The starting design is a 74-residue helical minibinder aimed at a MarR family transcriptional regulator from Hamadaea. Nothing here is measured in a lab: the structures and the effect of each mutation are computed.

Target sequence: MSGDNEDFAGALIRLSLAVQHVFTDVSRAHELTAQQALLMCALMDEPLGMAGLTDHLHIEKSTLTGLVDRVERRGYVRRTPDSCDRRAVKVELTPTGRDAATGFHDALTKVLADQLEELPPKVRQQMRAAIGPVAMAYWQAVD

Starting design: SEEKEKIIKDLLKDLKKDLKAAKKQYEKEKEKVFEKNGGKENPFAEKILYLFFVLREKQIESDYKFEIELVKRQ

Backbone model:
């Protein structure tokens, strides 16, 4: 019973490392650090404030400030005043940044999907059904 | 160039700052686990936290190394 939980936890950790490895490899192929790629993907849906980004990325504000500075220097994001709070800023993708983020996102999605094609169809179907609920369960557990 | 040297120097300063921040966060999470477990050690949870901290350190170092390489290429 205890050993079964540790085997499952070990498998989850190994899956996380494998996905992170793929994420990093694809990010490097697109001349991005993994953190830069994460930041840009977080901004694909909408501009976000600094507090929202620290929560989304699970990093400290000082780390985020340096990250944003470096990505802004590359021309991929810009800071704009928050219309709801002029003392705050939002970070948004530039047109060039959006193109880069989309290219990375599409490439990552393809690589992850291609690696799953070698699985038996039943295993692939079970994984597809389970992965979202499992991820949600762990997200809620860390609150 | 002088400009590249300045950028790399700033990146190295940020690397040290980010590693320190990651360790600080790990210590906070370790303390939270201890408190949630009624003031008792939870060896399994502590082992998992430590593993993620080590992985976080390696990722931070790898990212900064890569970014320095990008700067040198420009």
């Amino acid at each position: 019973m205890s050993g079964d939980n540790e085997d499952f936890a070990g498998a989850l950790i190994r899956l996380s490392l494998a996905v992170q490895h793929v994420f990093t490899d694809v990010s490097r192929a697109h001349e991005l650090t993994a953190q830069q790629a994460l930041l840009m993907c977080a901004l694909m849906d909408e501009p976000l404030g600094m507090a929202g980004l620290t929560d989304h990325l699970h990093i400290e504000k000082s780390t985020l400030t340096g990250l944003v500075d470096r990505v802004e220097r590359r021309g991929y994001v810009r800071r704009t005043p928050d219309s709801c709070d002029r003392r705050a800023v939002k970070v948004e993708l530039t047109p060039t940044g959006r193109d880069a983020a989309t290219g990375f996102h599409d490439a990552l999605t393809k690589v992850l999907a291609d690696q799953l094609e070698e699985l038996p169809p039943k295993v692939r179907q079970q994984m597809r059904a389970a992965i979202g609920p499992v991820a949600m369960a762990y997200w809620q557990a860390v609150d | 160039s002088e400009e590249k040297e300045k950028i790399i120097k700033d990146l190295l300063k940020d690397l040290k700052k980010d590693l320190k921040a990651a360790k600080k966060q790990y210590e906070k999470e370790k303390e939270k686990v201890f408190e949630k477990n009624g003031g008792k050690e939870n060896p399994f949870a502590e082992k998992i936290l430590y593993l993620f901290f080590v992985l976080r350190e390696k990722q931070i170092e790898s990212d900064y190394k890569f970014e320095i390489e990008l700067v040198k290429r420009q």

The binder's first helix sets L11 and D14 against target R70, and D18 against target T63. Along its second helix, F44, I48, F52 and L55 cover target E6, I13 and L17, and Q59 hydrogen-bonds to target Q20 and T24. Binder S62, D63 and F66 gather around target R28 and the neighboring loop, while binder Y64 and E67 reach target R70.

Each mutant is built on the running best and compared with it, beginning with this design.

## A21N+E67D

Q: Say we engineer A21N+E67D into the binder. Predicted gain, loss or no real change in binding?

A: No real predicted change. A21 only grazes the target, whereas N21 leans on target E60 and hydrogen-bonds to target S62 and T63. The shorter D67 keeps the hydrogen bond to target Q36 and the salt bridge to target R70, and also touches T33. The extra contacts bring no net benefit, and the starting design stays.

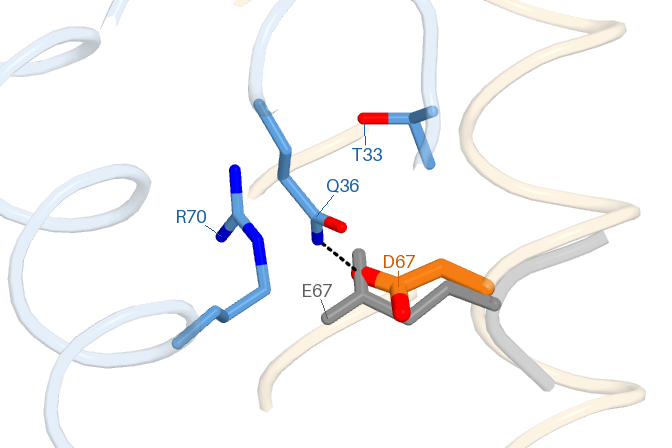
E67D near target T33, Q36 and R70, with the old side chain gray, the new one orange and target residues blue. The close-ups each come from a single predicted structure, whose polar contacts are dashed; the discussion ignores those that don't recur across predictions.

## D18E+A21S

Q: D18E+A21S: good idea or bad idea for modelled binding?

A: Bad idea; predicted binding drops. E18 still hydrogen-bonds to target T63, and S21 adds a bond to target E60, but binder D63 loses its bond to the backbone of target A34. The longer acid may shift how the binder sits, though either mutation could be responsible. Both are dropped.

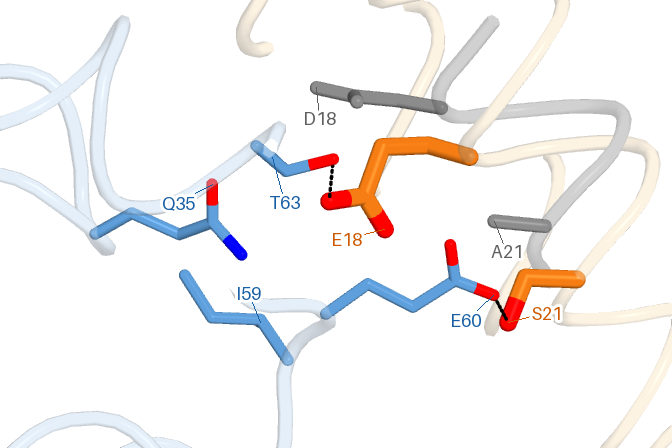
D18E+A21S with target Q35, I59, E60 and T63.

## K32R

Q: What is the predicted consequence of K32R for target engagement?

A: Probably no change. Binder K32 has no lasting contact, while arginine reaches the backbone of target V142. That hydrogen bond, near the end of the target chain, seems to add little, so lysine stays.

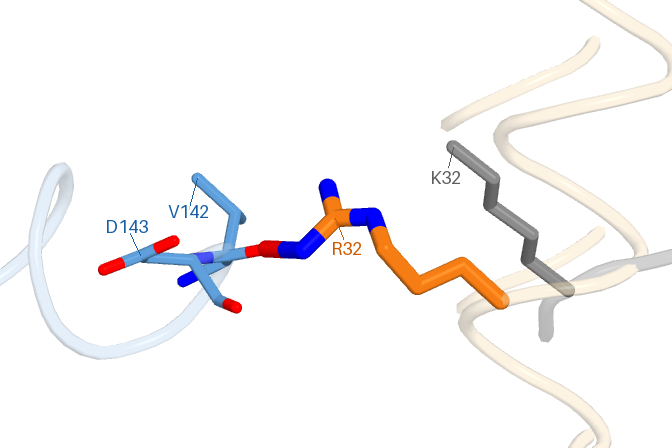
K32R with target V142 and D143.

## L51D+L70V

Q: Suppose we introduce L51D+L70V. What happens to predicted binding?

A: Predicted binding decreases. Binder L51 brushes target I13 and binder L70 rests on target E31; neither replacement keeps its contact. Binder K28 gains a salt bridge to target E60, but binder D63 loses its bond to the target A34 backbone. A charge beside a hydrophobic patch and a shortened side chain are both plausible costs. The pair is discarded.

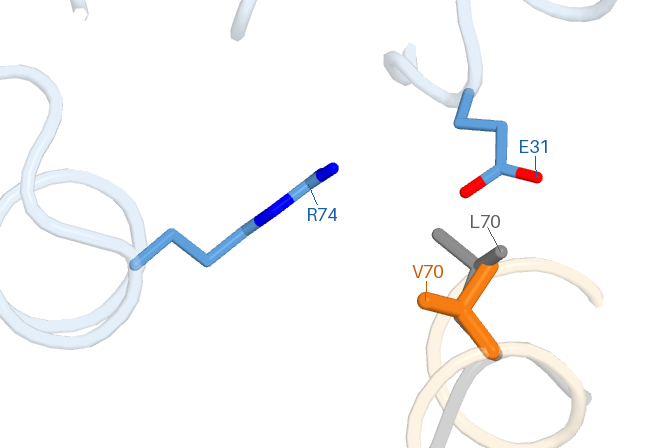
L70V with target E31 and R74.

## L11Q+S62H

Q: True or false: L11Q+S62H weakens the binder's predicted hold on the target.

A: True, it is predicted to be far weaker. Binder L11 normally lies against target R70, and binder S62 hydrogen-bonds to target R28. The mutant cannot be placed reliably on the target, so there are no new contacts to explain the loss. Neither mutation is kept.

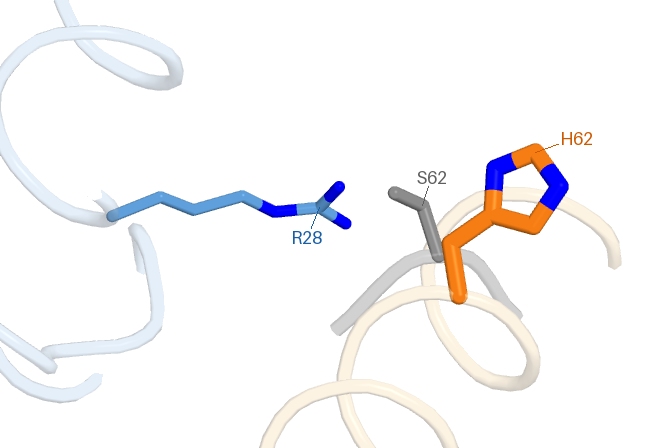
S62H with target R28.

## L11A

Q: Is the L11A mutant expected to bind worse than the running best?

A: No, it is predicted to be equivalent. Alanine gives up the contact with target R70, while binder I7 settles against target R73. Leucine stays, but looks dispensable. That suggests the previous loss came from adding glutamine or histidine more than from removing leucine.

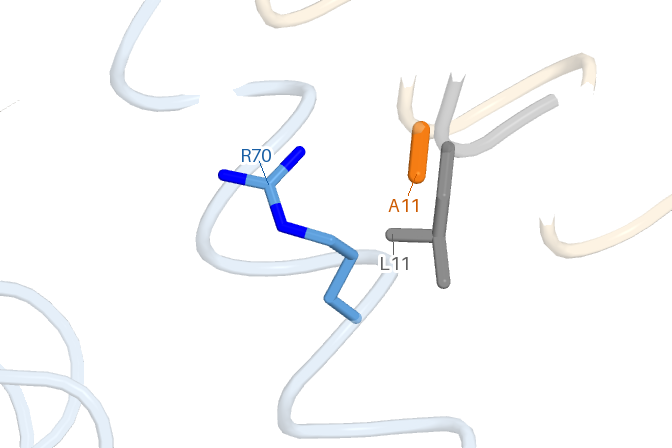
L11A with target R70.

## Y64F

Q: Say we put Y64F into the binder. Gain, loss or no real change in the prediction?

A: A predicted gain. Tyrosine both lies against target R70 and hydrogen-bonds to it; phenylalanine keeps only the packing. The ring appears to be what counts, and the hydroxyl may not repay the cost of shedding its water. Y64F becomes the running best.

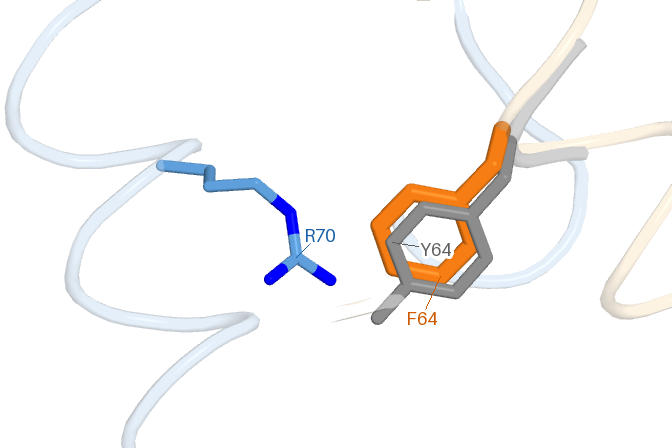
Y64F with target R70.

## F64M

Q: Is F64M a good idea or a bad one for computed binding?

A: A bad one; computed binding falls. Methionine hardly reaches target R70, and neighboring binder D63 loses its bonds to the backbone of target A34 and Q35. A flat ring probably supports the arginine better than a flexible chain does. F64 stays.

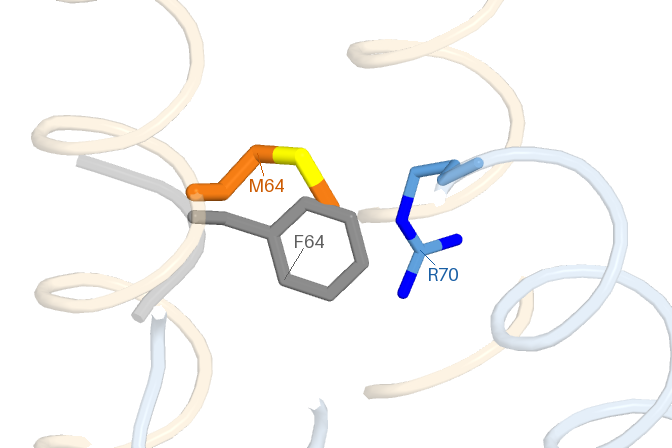
F64M with target R70.

## K28R+R56Q

Q: How is K28R+R56Q predicted to affect target engagement?

A: Probably not at all. Either lysine or arginine at binder position 28 forms a salt bridge to target E60. Glutamine at 56 loses only the arginine's glancing contacts with target Q35 and I59. Little changes chemically at the interface, and the pair is not adopted.

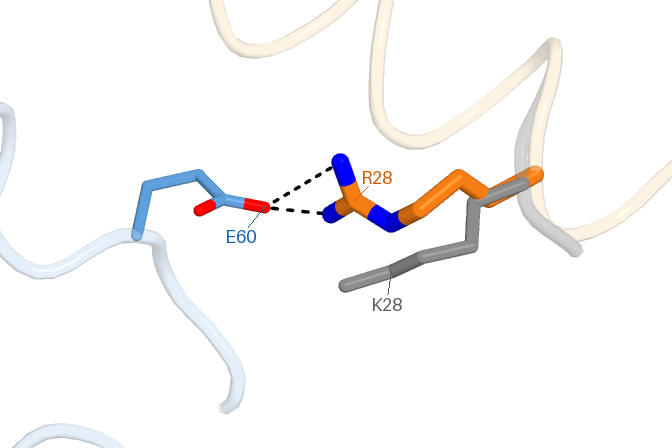
K28R with target E60.

## F52T+D63S

Q: If we introduce F52T+D63S, what happens to modelled binding?

A: Modelled binding decreases. T52 loses the ring's contact with target I13. Binder S63 still touches target T33, but lacks the aspartate's salt bridge to target R28 and its bonds to the A34 and Q35 backbone. The hydrogen bonds from binder D18 to target T63 and binder Q59 to target T24 also go. Either mutation could explain the decline, and neither is retained.

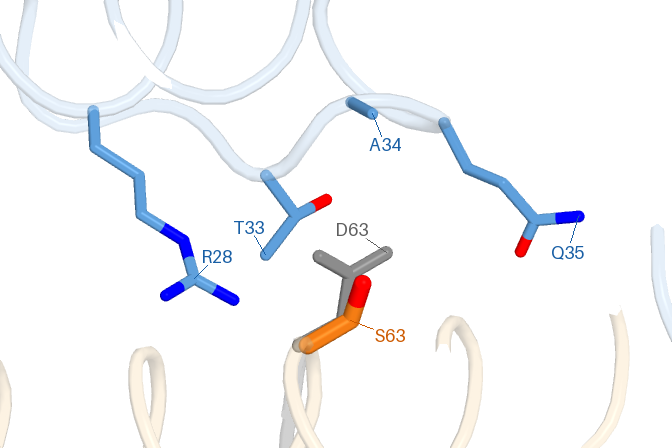
D63S with target R28, T33, A34 and Q35.

## F66E

Q: True or false: F66E makes this a weaker binder in the prediction.

A: True, predicted binding becomes much weaker. The phenylalanine spans target R28, E31 and L32, whereas glutamate touches only R28. It probably forfeits a broad packing surface while bringing a negative charge close to target E31. F66 stays.

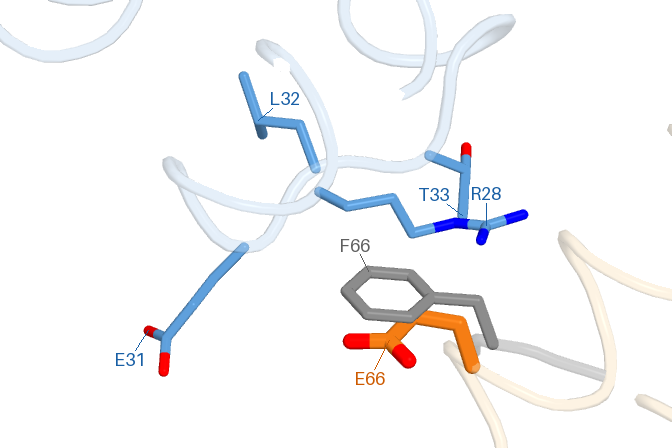
F66E with target R28, E31, L32 and T33.

## L55N

Q: Is the L55N mutant predicted to bind worse than the running best?

A: No, it is predicted to bind better. Asparagine keeps leucine's contact with target L17 and adds a hydrogen bond to target Q20, while binder Q59 regains its own bond to Q20. A small amide seems to suit this border between hydrophobic and polar surface. L55N joins Y64F in the running best.

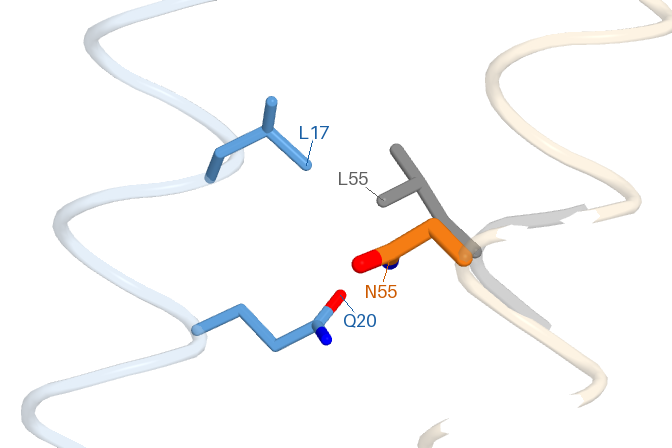
L55N with target L17 and Q20.

## E67V

Q: Say we make E67V. Does predicted binding gain, lose or hold?

A: A large predicted loss. Glutamate links target Q36 and R70 through a hydrogen bond and a salt bridge. Valine can form neither, and the mutant has no dependable modelled position on the target. Since aspartate was tolerated alongside A21N, the acid group probably matters more than its reach. E67 stays.

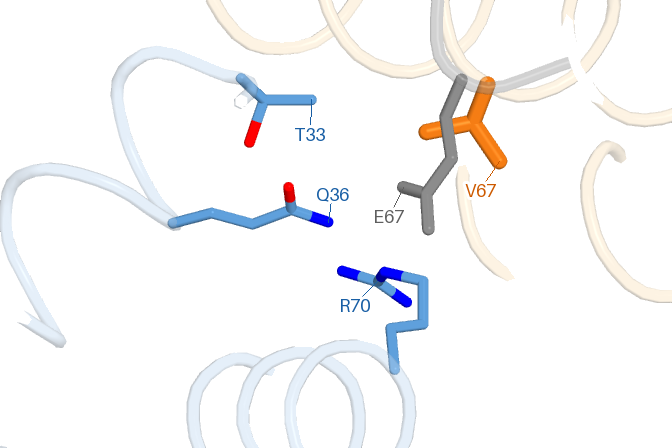
E67V with target T33, Q36 and R70.

## D18E

Q: D18E by itself: good idea or bad idea for predicted binding?

A: Bad idea; predicted binding drops sharply. Glutamate still touches target T63, but trades the hydrogen bond for a salt bridge to target R70. Binder D63 also loses contacts with target A34 and Q35. Both mutants carrying E18 fare worse and disturb binder D63, suggesting that the extra length unsettles the fit. D18 stays.

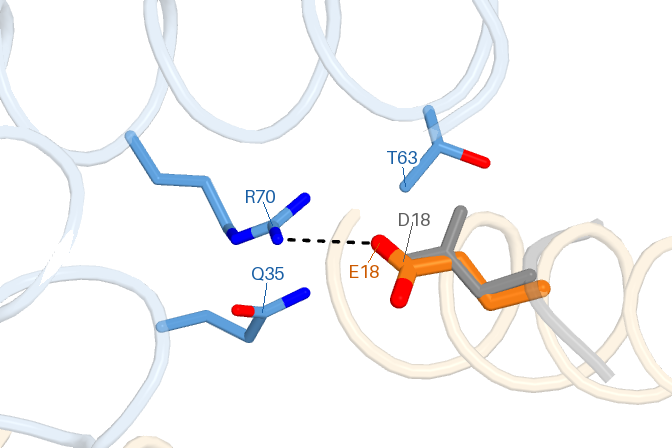
D18E with target Q35, T63 and R70.

## D14T

Q: What does the prediction say about D14T and target engagement?

A: Probably much weaker engagement. Neutral threonine only skims target R70, where aspartate forms a salt bridge, and binder D18 loses its hydrogen bond to target T63. That salt bridge likely anchors the first helix, and D14 is retained.

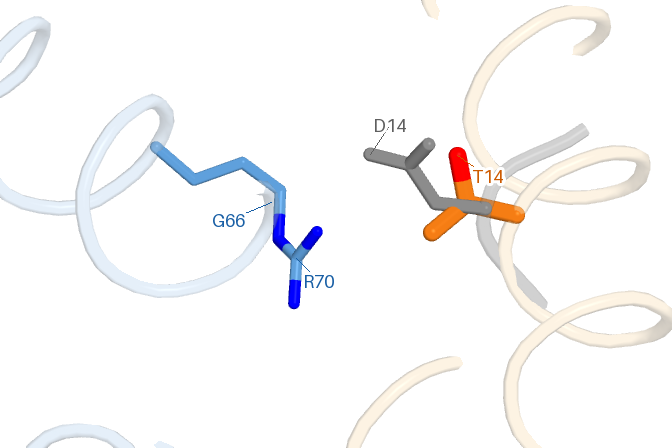
D14T with target G66 and R70.

## I7Q+L11Y

Q: Suppose we add I7Q+L11Y. Where does predicted binding go?

A: Predicted binding goes down. Q7 meets target R73 more fully than isoleucine does, and Y11 keeps the contact with target R70. However, binder D63 loses its packing with target A34 and its bond to the Q35 backbone. The local contacts do not explain the decline, and the pair is set aside.

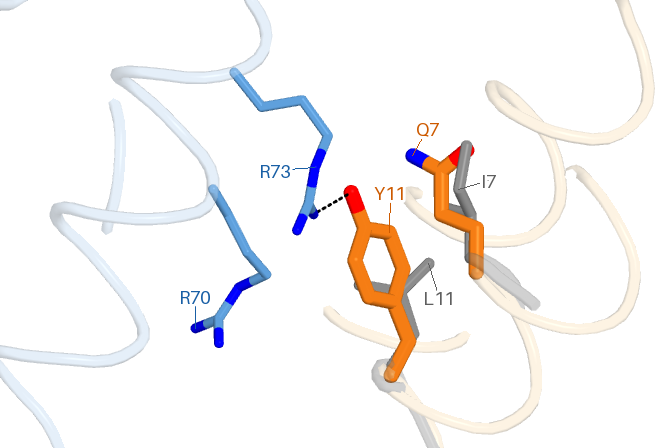
I7Q+L11Y with target R70 and R73.

## I7M

Q: True or false: I7M weakens modelled binding.

A: False; modelled binding barely shifts. Isoleucine only brushes target R73, and methionine makes no persistent contact, so there seems little to lose at this edge. I7 stays.

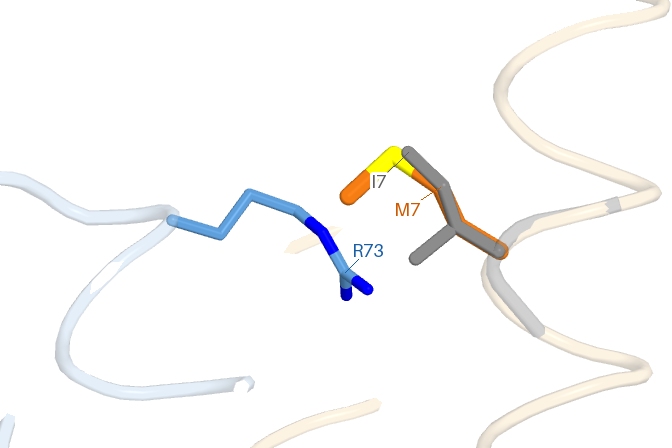
I7M with target R73.

## Q59K

Q: Is the Q59K mutant a worse predicted binder than the running best?

A: Yes, it is predicted to be worse. Lysine keeps a hydrogen bond to target Q20 but loses the one to T24. Binder N55 lets go of target L17 and Q20, and the backbone of binder S62 loses its bond to target R28. Glutamine can both donate and accept hydrogen bonds, which may hold this network together better than lysine, a donor only. Q59 stays.

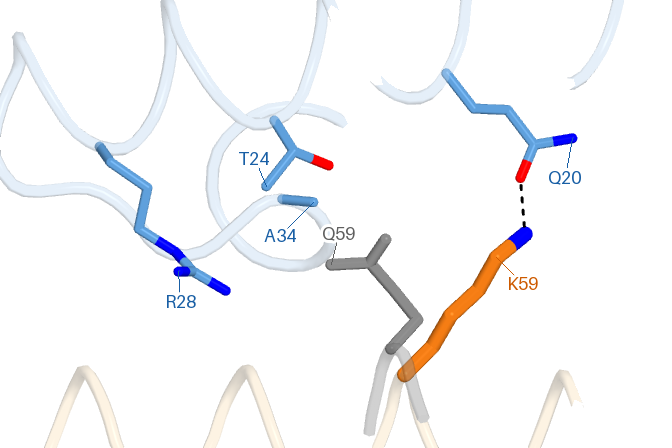
Q59K with target Q20, T24, R28 and A34.

## K24R+L51F

Q: Say we engineer K24R+L51F into the binder. Predicted gain, loss or no real change?

A: A predicted gain. Neither original residue holds a regular contact in the running best. Now binder R24 forms a salt bridge to target E60, and F51 lies across target I13 and L17. Both larger side chains appear to close gaps, though their contributions cannot be separated. The pair is carried forward.

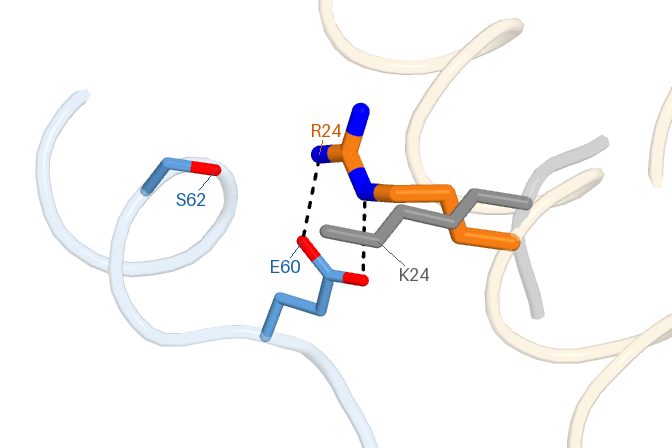
K24R with target E60 and S62.

## What the predictions favor

The best design overall carries K24R+L51F+L55N+Y64F. It is predicted to bind far better than the start, with a confidently modelled interface.

Final design: SEEKEKIIKDLLKDLKKDLKAAKRQYEKEKEKVFEKNGGKENPFAEKILYFFFVNREKQIESDFKFEIELVKRQ

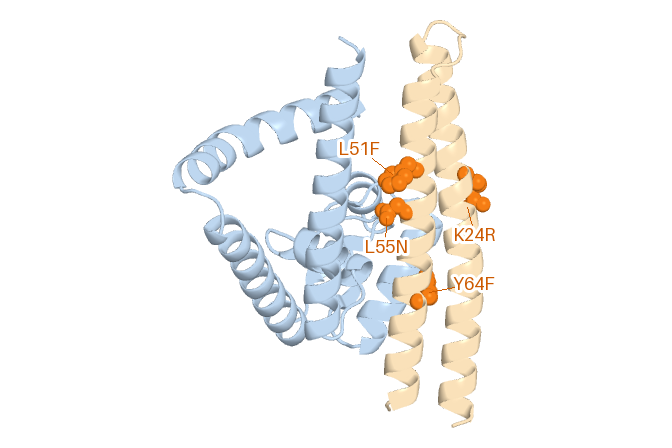
The whole final complex, with the target pale blue, the binder pale orange and the side chains that differ from the start as orange spheres.

Around target R70, the predictions favor acids at binder positions 14 and 67 and phenylalanine at 64. Beside target T63, they favor the short aspartate at binder position 18.

At target R28 and the adjoining loop, they favor a broad ring at binder position 66. Binder D63 also looks worth preserving: it is never changed alone, but its bonds to the target backbone fade in several poorer mutants.

Over target I13 and L17, the best design places hydrophobic I48, F51 and F52, then switches to amides, N55 and Q59, at target Q20. Binder R24 pairs with target E60, although its benefit is seen only together with F51.

Binder positions 7, 11 and 32 tolerate some change. The predictions argue against neutralizing D14 or E67, lengthening D18, replacing the rings at 64 and 66 with methionine and glutamate respectively, or putting lysine at 59. An added hydrogen bond or salt bridge does not guarantee a predicted gain, especially when it disturbs the contacts already in place.